The target is a NUDIX domain-containing protein from Sporolactobacillus.

Target sequence: MADYIKSIRKFVGHTPIILNTATGIVMDHGKLLLQERAGGGWCLPGGYLEYGESYSEACKRELLEDTGFNVKVVRPLGVFDKYFMEYANGDKLQNIGMLFWLNQLVDVCSVNKPRKLGGSNTLI

Starting minibinder sequence: RRRVIFADLERRGDRLVARVQTRDGETSEIELDEFFEDAIPFASPDPDADDRRLRESRREAADALDVAIRQASALDDR

This is the structural model for those sequences.
Amino acid sequence: MADYIKSIRKFVGHTPIILNTATGIVMDHGKLLLQERAGGGWCLPGGYLEYGESYSEACKRELLEDTGFNVKVVRPLGVFDKYFMEYANGDKLQNIGMLFWLNQLVDVCSVNKPRKLGGSNTLI
Amino acid sequence: RRRVIFADLERRGDRLVARVQTRDGETSEIELDEFFEDAIPFASPDPDADDRRLRESRREAADALDVAIRQASALDDR
């Protein structure tokens, strides 16, 4: 979600700005959860903070929106704060990213939620 | 909505490599230091310094992810 980013770009154009992301590590049987990027390639799940969110709120929202998983924040793992980006349209930014260790929420009274559609370590 | 997978990780020197299986059943590999969105350095009078800064940032991210994954695996019990 980038309503804040879209709004601020109207005022600053392509000038470098500082933005914040929250990114999550979810492990299951020693394997790392990754999501496919729209332009190809794979990344950790996460995204930009919306105005008014904490890092943990943004991380939970992004994980649910992108992967369908509800997650619990176990703890922060670190901050990446010297990561610079330029998008194809010329927008420039410095990204301040919070990395969290997350657990999937599992309910013993519900269906087998932790398993992805398709069931194997393959893409669906 | 985006596709997701759970991938095996392997440390190769200063980098982490993820193995992913495509829907065709083939296995491909990616380096984890490329996970944090595509970054294109700012235009600068010293492009070599910009490349060095990007590589250092990616190496630091790979180190932190490797540590984080080890900690999470140890605490995820059993």

All structures and binding outcomes here come from computation, not from experiment.

Problem: Do the binder mutations Arg1 to Leu, Thr22 to Phe, Asp33 to Leu and Glu37 to Trp disrupt association with the target?

Solution: No, predicted association is about the same, so the starting sequence remains the working design. In a shifted pose, Phe22 on the binder's second strand reaches target Trp42. Loop residue Trp37 lies against target Tyr83 and Met85 but loses the backbone hydrogen bond to Tyr83. Binder Leu1 only grazes the target, and Leu33 finds no steady partner.

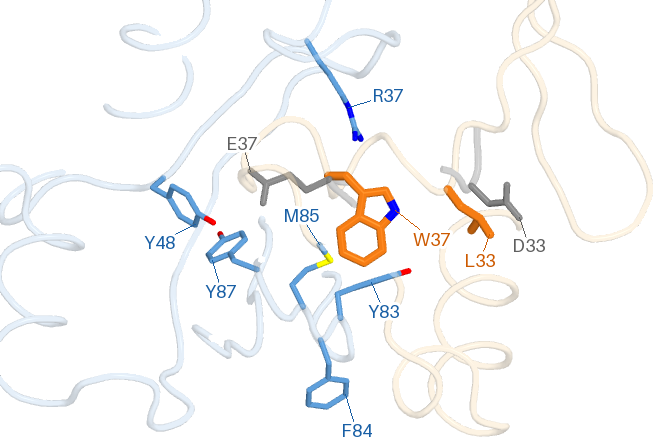
Glu37 to Trp and Asp33 to Leu, with old side chains gray, new ones orange and target residues, including Tyr83 and Met85, blue. The close-ups each come from a single predicted structure, whose polar contacts are dashed; the text counts only contacts that most of the models share.

Problem: A colleague thinks the mutant with Phe6 to Met, Ala18 to Arg, Ile30 to Leu and Glu37 to Met binds more poorly than the working design. Is that so?

Solution: Yes, predicted binding is weaker, and the mutant is dropped. On the binder's first strand, Met6 keeps most of the old ring's neighbours but loses target Phe69. Met37 trades target Tyr83 and Met85 for a backbone hydrogen bond to target Arg37. Binder Arg18 and Leu30 both touch target Trp42, and the pose moves. The lost aromatic contacts may matter, but no mutation is isolated.

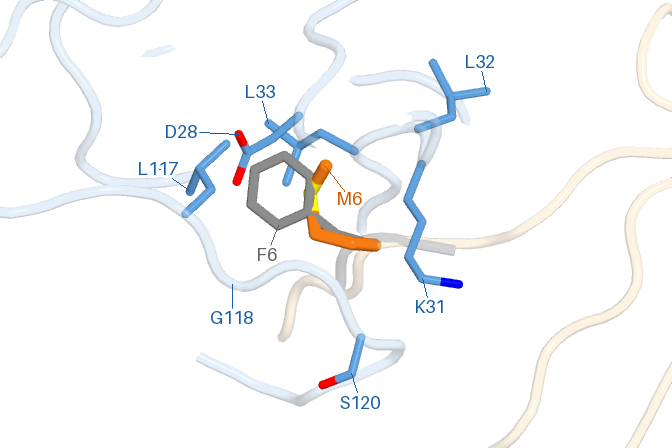
Phe6 to Met beside target Asp28, Lys31, Leu32 and Leu33.

Problem: What is your verdict on Pro45 to Glu: a help, a hindrance or neither?

Solution: A predicted help, and Glu45 joins the working design. Neither side chain at this loop position steadily touches the target, so direct contacts do not explain the gain. Removing proline's backbone constraint may let the binder settle differently: its Ser57, Ala61 and Asp76 gain contacts with target Phe84, Tyr83 and Met27, respectively.

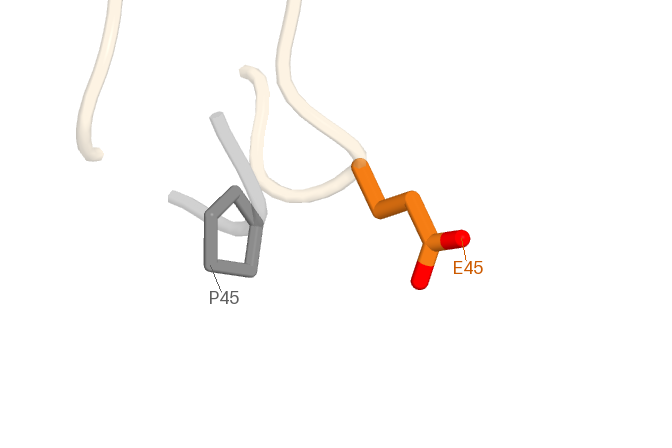
Pro45 to Glu, with no target residue close enough to draw.

Problem: Do Arg3 to Met, Val4 to Gln, Leu9 to Phe and Ile40 to Val make a gain-of-affinity mutant?

Solution: No, they reduce predicted affinity and are discarded. Met3 retains the backbone hydrogen bond to target Glu36 but, being uncharged, loses the salt bridge. Gln4 and Val40 add hydrogen bonds to the target backbone, and Phe9 reaches target Met27. However, the pose changes, and the binder loop carrying Phe35 and Phe36 loses contacts with target Leu32, Leu44 and Phe80.

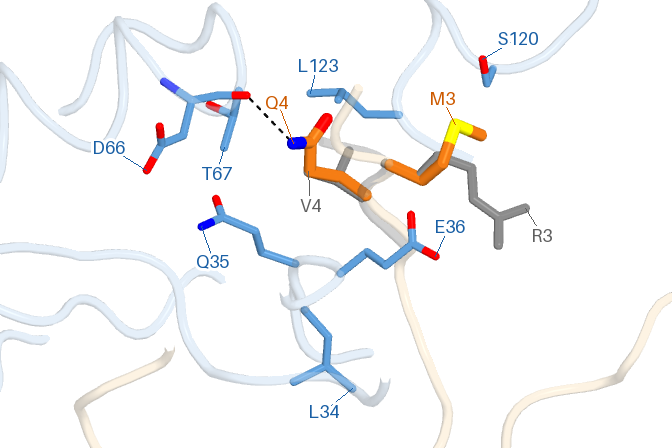
Val4 to Gln and Arg3 to Met near target Gln35, Glu36, Asp66 and Thr67.

Problem: Taken together, are Val20 to Gln, Glu37 to Arg, Glu56 to Tyr and Leu75 to Met harmful or helpful?

Solution: Harmful, the prediction suggests, so none is kept. Val20 rests on target Trp42, whereas polar Gln20 does not. Binder Arg37 gives up target Tyr83 and Met85, and the pose shifts. On the helix, Tyr56 finds no lasting partner, while Met75 stays on target Trp101. Either the strand or the loop losses could account for the decline.

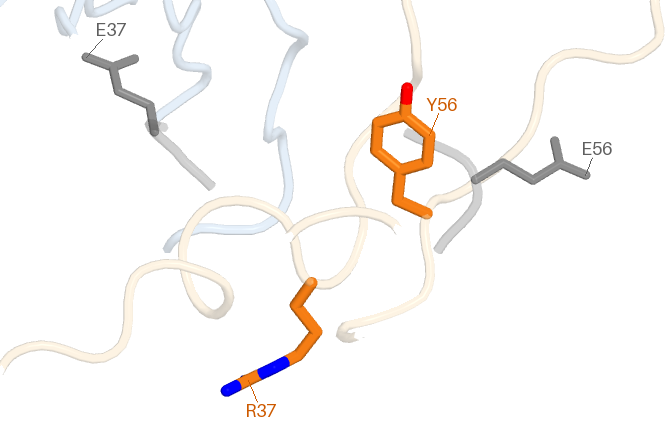
Glu37 to Arg and Glu56 to Tyr, with the old binder laid onto the new pose and no target residue near enough to draw.

Problem: Does Phe42 to Tyr cost us anything in binding?

Solution: No, predicted binding holds, though without a gain the working design keeps Phe42. This loop ring leaves target Pro16, Phe84 and Lys92 for Met85 and Glu86, apparently an even exchange.

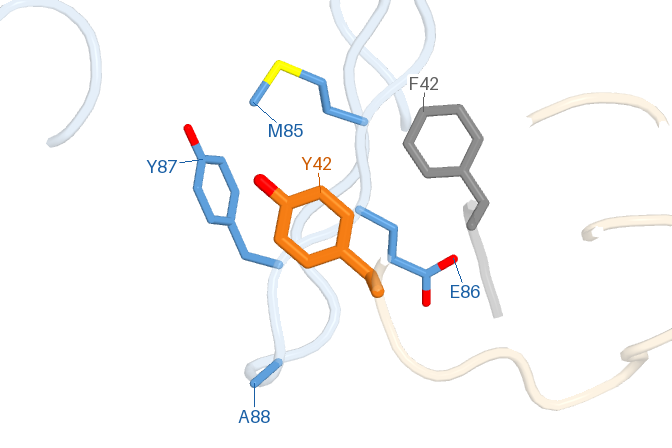
Phe42 to Tyr near target Met85 and Glu86, with the old binder laid onto the new pose.

Problem: Do Arg2 to Thr, Arg3 to Tyr, Ile5 to Val and Glu37 to Asp disrupt association?

Solution: No, predicted association is promoted, and all four are carried forward. Tyr3 loses the salt bridge to target Glu36 but keeps the backbone hydrogen bond and adds packing against target Trp42. Thr2 swaps a hydrogen bond to Glu36 for contact with target Gln35, and Val5 preserves isoleucine's contacts. Binder Asp37 lets go of the target, while neighbouring Asp38 gains a hydrogen bond to target Tyr83. Aromatic packing by Tyr3 is a plausible contributor, but the credit belongs to the set.

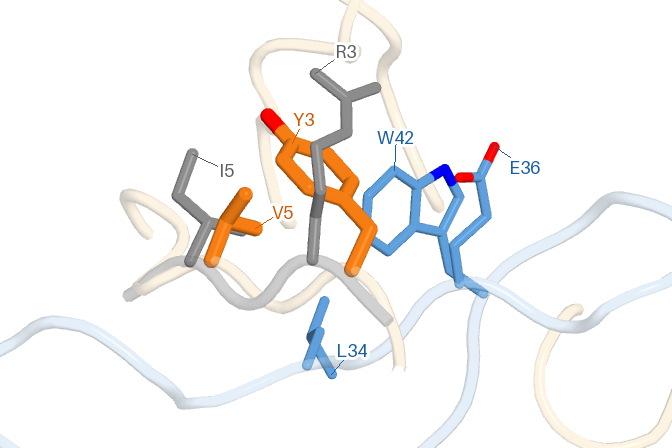
Arg3 to Tyr and Ile5 to Val beside target Leu34, Glu36 and Trp42.

Problem: Is it true, as a colleague suspects, that the Leu9 to Phe mutant binds more poorly than the working design?

Solution: Yes, the prediction agrees, and Leu9 stays. On the first strand, leucine touches target Leu32, and the larger ring adds target Met27 and Lys31. Yet binder Ala7 and Phe35 both lose their packing against target Leu34. The extra bulk may disturb the fit nearby.

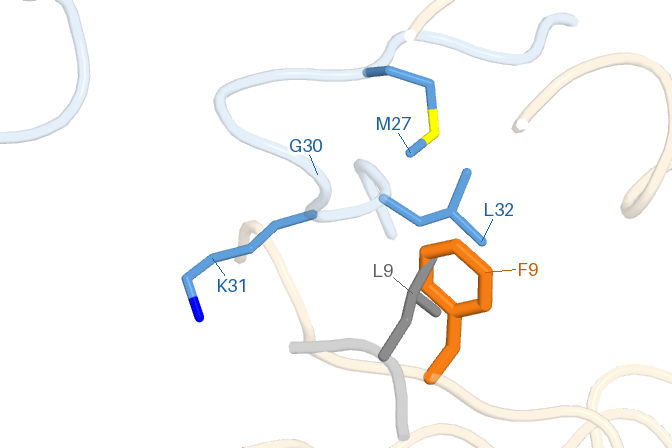
Leu9 to Phe among target Met27, Gly30, Lys31 and Leu32.

Problem: How would you judge Ala72 to Val: a help, a hindrance or neither?

Solution: A help to computed binding, so Val72 enters the working design. From this helix position, alanine reaches only target Trp101, while valine also meets target Ile25, Met27 and Leu77. Its two extra methyl groups probably fill spare room in this hydrophobic patch. Binder Leu9 also gains contact with Met27.

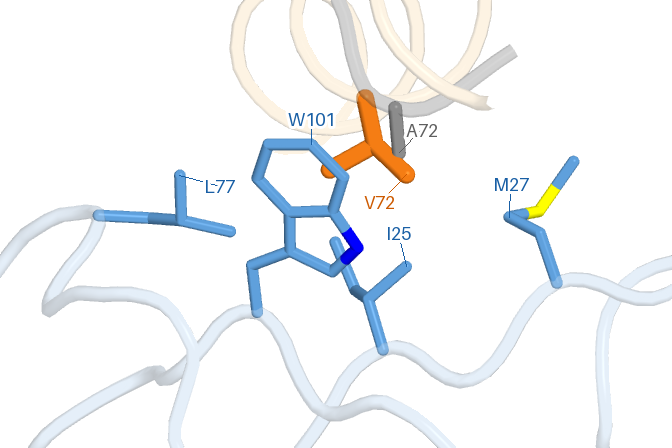
Ala72 to Val with target Ile25, Met27, Leu77 and Trp101.

Problem: With Val72 in place, is Leu9 to Phe a gain-of-affinity mutation?

Solution: No, it greatly reduces predicted affinity and is rejected. Leu9 already reaches target Met27 and Leu32, so the ring adds no partner. Binder Ala7 again loses target Leu34, and Asp38 loses its salt bridge to target Arg37 and hydrogen bond to target Tyr83. Val72 may leave less room for a ring near Met27.

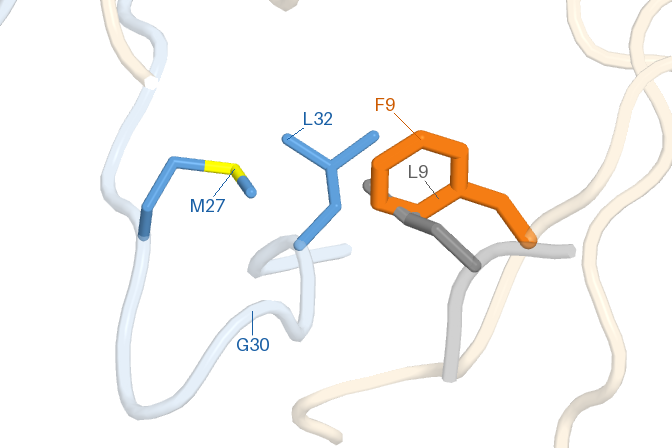
Leu9 to Phe beside target Met27, Gly30 and Leu32.

Problem: Is the combination of Phe35 to Leu, Glu60 to Arg, Ala61 to Leu and Arg78 to Gln harmful or helpful?

Solution: Helpful, as modelled, and all four are adopted. In the loop, Leu35 keeps phenylalanine's contacts with target Leu34, Arg37 and Trp42 and adds Cys43. On the helix, the long Arg60 makes a new hydrogen bond to the backbone of target Lys82, and Leu61 rests on target Tyr83 where alanine touched Phe80. Position 78 has no steady contact before or after. Closer hydrophobic fit and the new bond may both contribute.

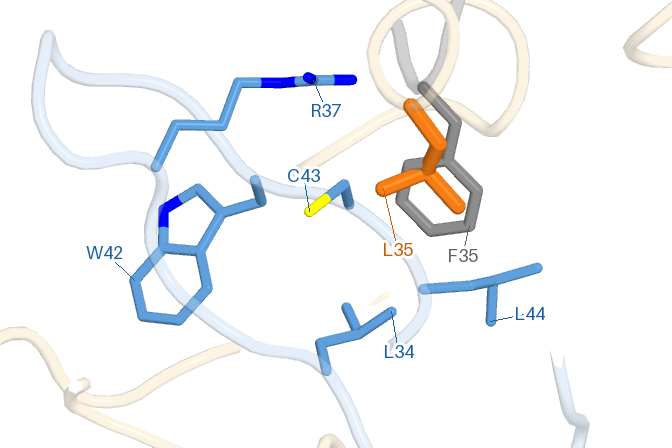
Phe35 to Leu among target Leu34, Arg37, Trp42 and Cys43.

Problem: Does Leu35 to Gln cost us any binding?

Solution: Yes, much predicted binding is lost, so Leu35 remains. Glutamine keeps neither the packing against target Leu34, Trp42 and Cys43 nor the backbone hydrogen bond to target Arg37. The binder shifts, and its Phe36 leaves target Phe80 and Tyr83. A polar amide seems poorly suited to the nonpolar patch anchoring this loop.

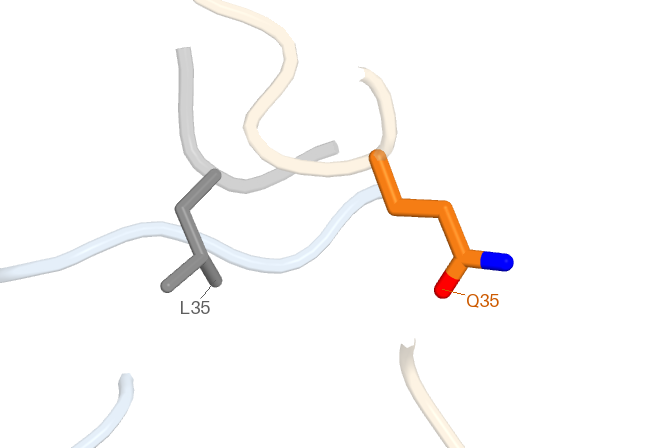
Leu35 to Gln, with the old binder laid onto the new pose and no target residue near enough to draw.

Problem: Is association disrupted by Tyr3 to Phe, Val5 to Thr, Asp8 to Tyr and Glu34 to Pro?

Solution: Yes, predicted association is severely disrupted, and the mutant is set aside. Phe3 and Thr5 keep their backbone hydrogen bonds, but Phe3 no longer packs against target Glu36 or Trp42. Tyr8 cannot form aspartate's salt bridge to target Lys31. Pro34 reaches target Phe80 in an altered pose, while binder Leu35 loses target Leu34 and Trp42. The damage cannot be assigned to one mutation.

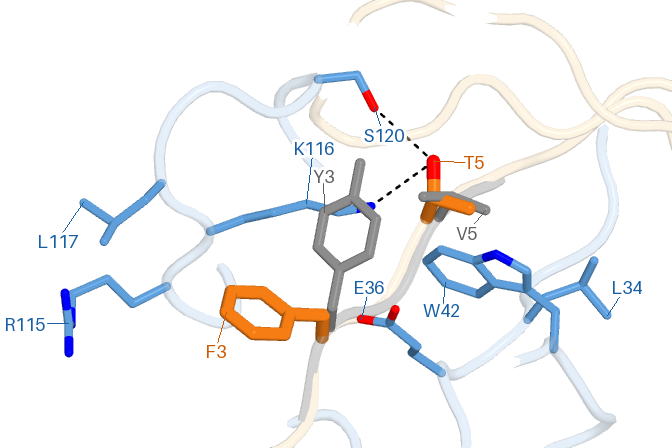
Tyr3 to Phe and Val5 to Thr near target Leu34, Glu36 and Trp42.

Problem: A colleague expects the Arg1 to Met mutant to bind more poorly than the working design. Do you agree?

Solution: No, predicted binding is comparable, and Arg1 is retained. Arginine has no steady target contact and methionine only brushes target Leu117, so this terminal side chain probably matters little.

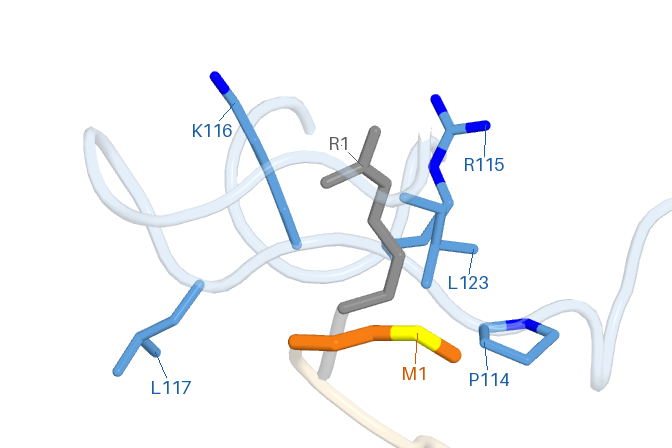
Arg1 to Met near target Arg115, Lys116 and Leu117.

Problem: Are Leu32 to Phe, Leu35 to Asn, Asp38 to Ser and Ala64 to Gln together a help, a hindrance or neither?

Solution: A large predicted hindrance, so the working design stands. On the helix, Gln64 keeps target Phe80 and adds Leu44, Leu99 and a hydrogen bond to Thr23. In the loop, however, Asn35 loses all of leucine's contacts, Ser38 loses target Tyr83 and Phe84, and binder position 32 still has no steady partner. The pose moves, and the resemblance to the Gln35 mutant suggests that losing Leu35 is a major cause.

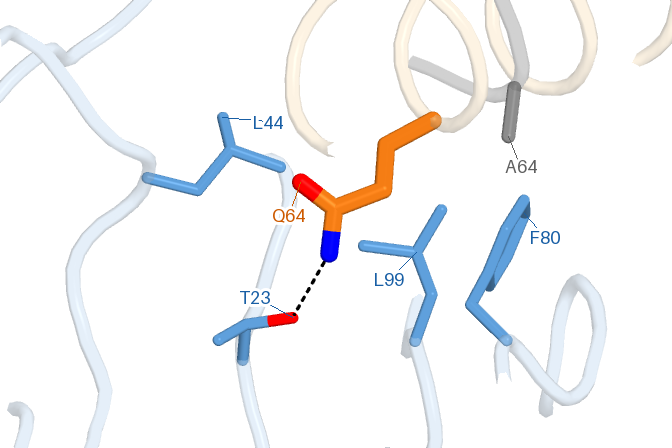
Ala64 to Gln with target Thr23, Leu44, Phe80 and Leu99, the old binder laid onto the new pose.

Problem: Do Val20 to Ala, Leu35 to Asn, Ala64 to Arg and Leu75 to Ala bring a gain of affinity?

Solution: No, predicted affinity falls sharply, and none is kept. Ala20 and Ala75 still touch target Trp42 and Trp101, respectively, while Arg64 exchanges target Phe80 for Gly78 and the backbone of Val79. Asn35 retains the backbone hydrogen bond to target Arg37 but loses the hydrophobic packing, and binder Phe36 and Asp38 leave target Tyr83 as the pose changes. A polar residue at 35 is again a likely cause, though not isolated here.

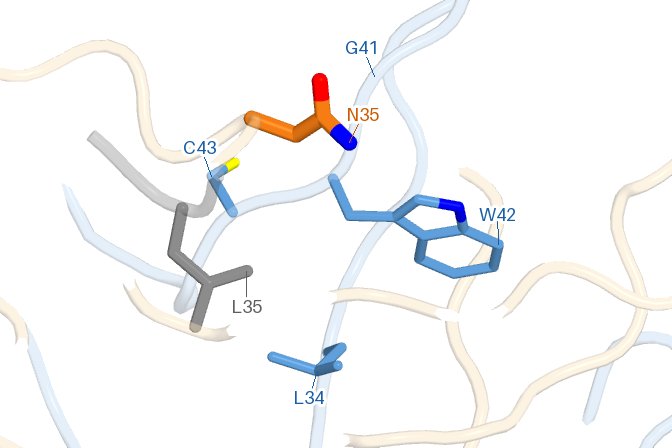
Leu35 to Asn beside target Leu34, Gly41, Trp42 and Cys43.

The best design overall is the working design carrying Arg2 to Thr, Arg3 to Tyr, Ile5 to Val, Phe35 to Leu, Glu37 to Asp, Pro45 to Glu, Glu60 to Arg, Ala61 to Leu, Ala72 to Val and Arg78 to Gln. It is predicted to bind far better than the start, with a confidently modelled interface.

Final sequence: RTYVVFADLERRGDRLVARVQTRDGETSEIELDELFDDAIPFASEDPDADDRRLRESRRRLADALDVAIRQVSALDDQ

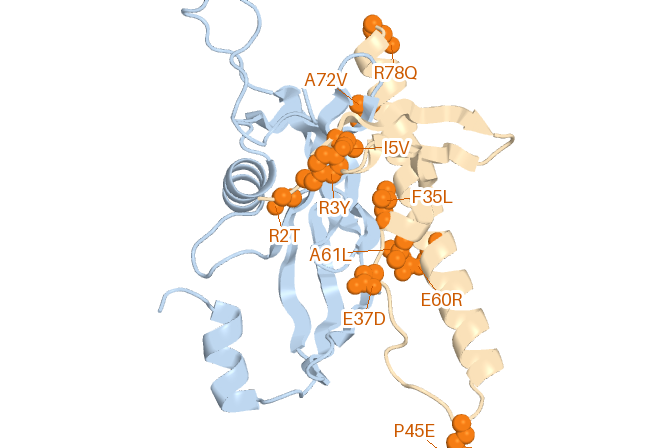
The final complex, with the target pale blue, the binder pale orange and side chains that differ from the start as orange spheres.

The predictions favor a binder whose residues 3, 5 and 7 pair backbone to backbone with target Glu36, Leu34 and Leu32. Around target Trp42, they favor aromatic or aliphatic side chains, supplied by binder Tyr3, Val5, Val20, Ile30 and Leu35. Binder Phe6 against target Phe69 and Asp8 against target Lys31 also look worth keeping, although they are changed only alongside other residues.

In the binder's loop, the favored arrangement has hydrophobic Leu35 as an anchor and Phe36 against target Phe80 and Tyr83, with glutamate preferred to proline at 45. On the helix, valine at 72 suits the patch around target Trp101 better than alanine, while Arg60 and Leu61 are supported only as part of a group.

The predictions argue most clearly against a polar amide at binder position 35 and phenylalanine at position 9. More broadly, they favor added bulk where it fills hydrophobic space while leaving the strand and loop seated on the target.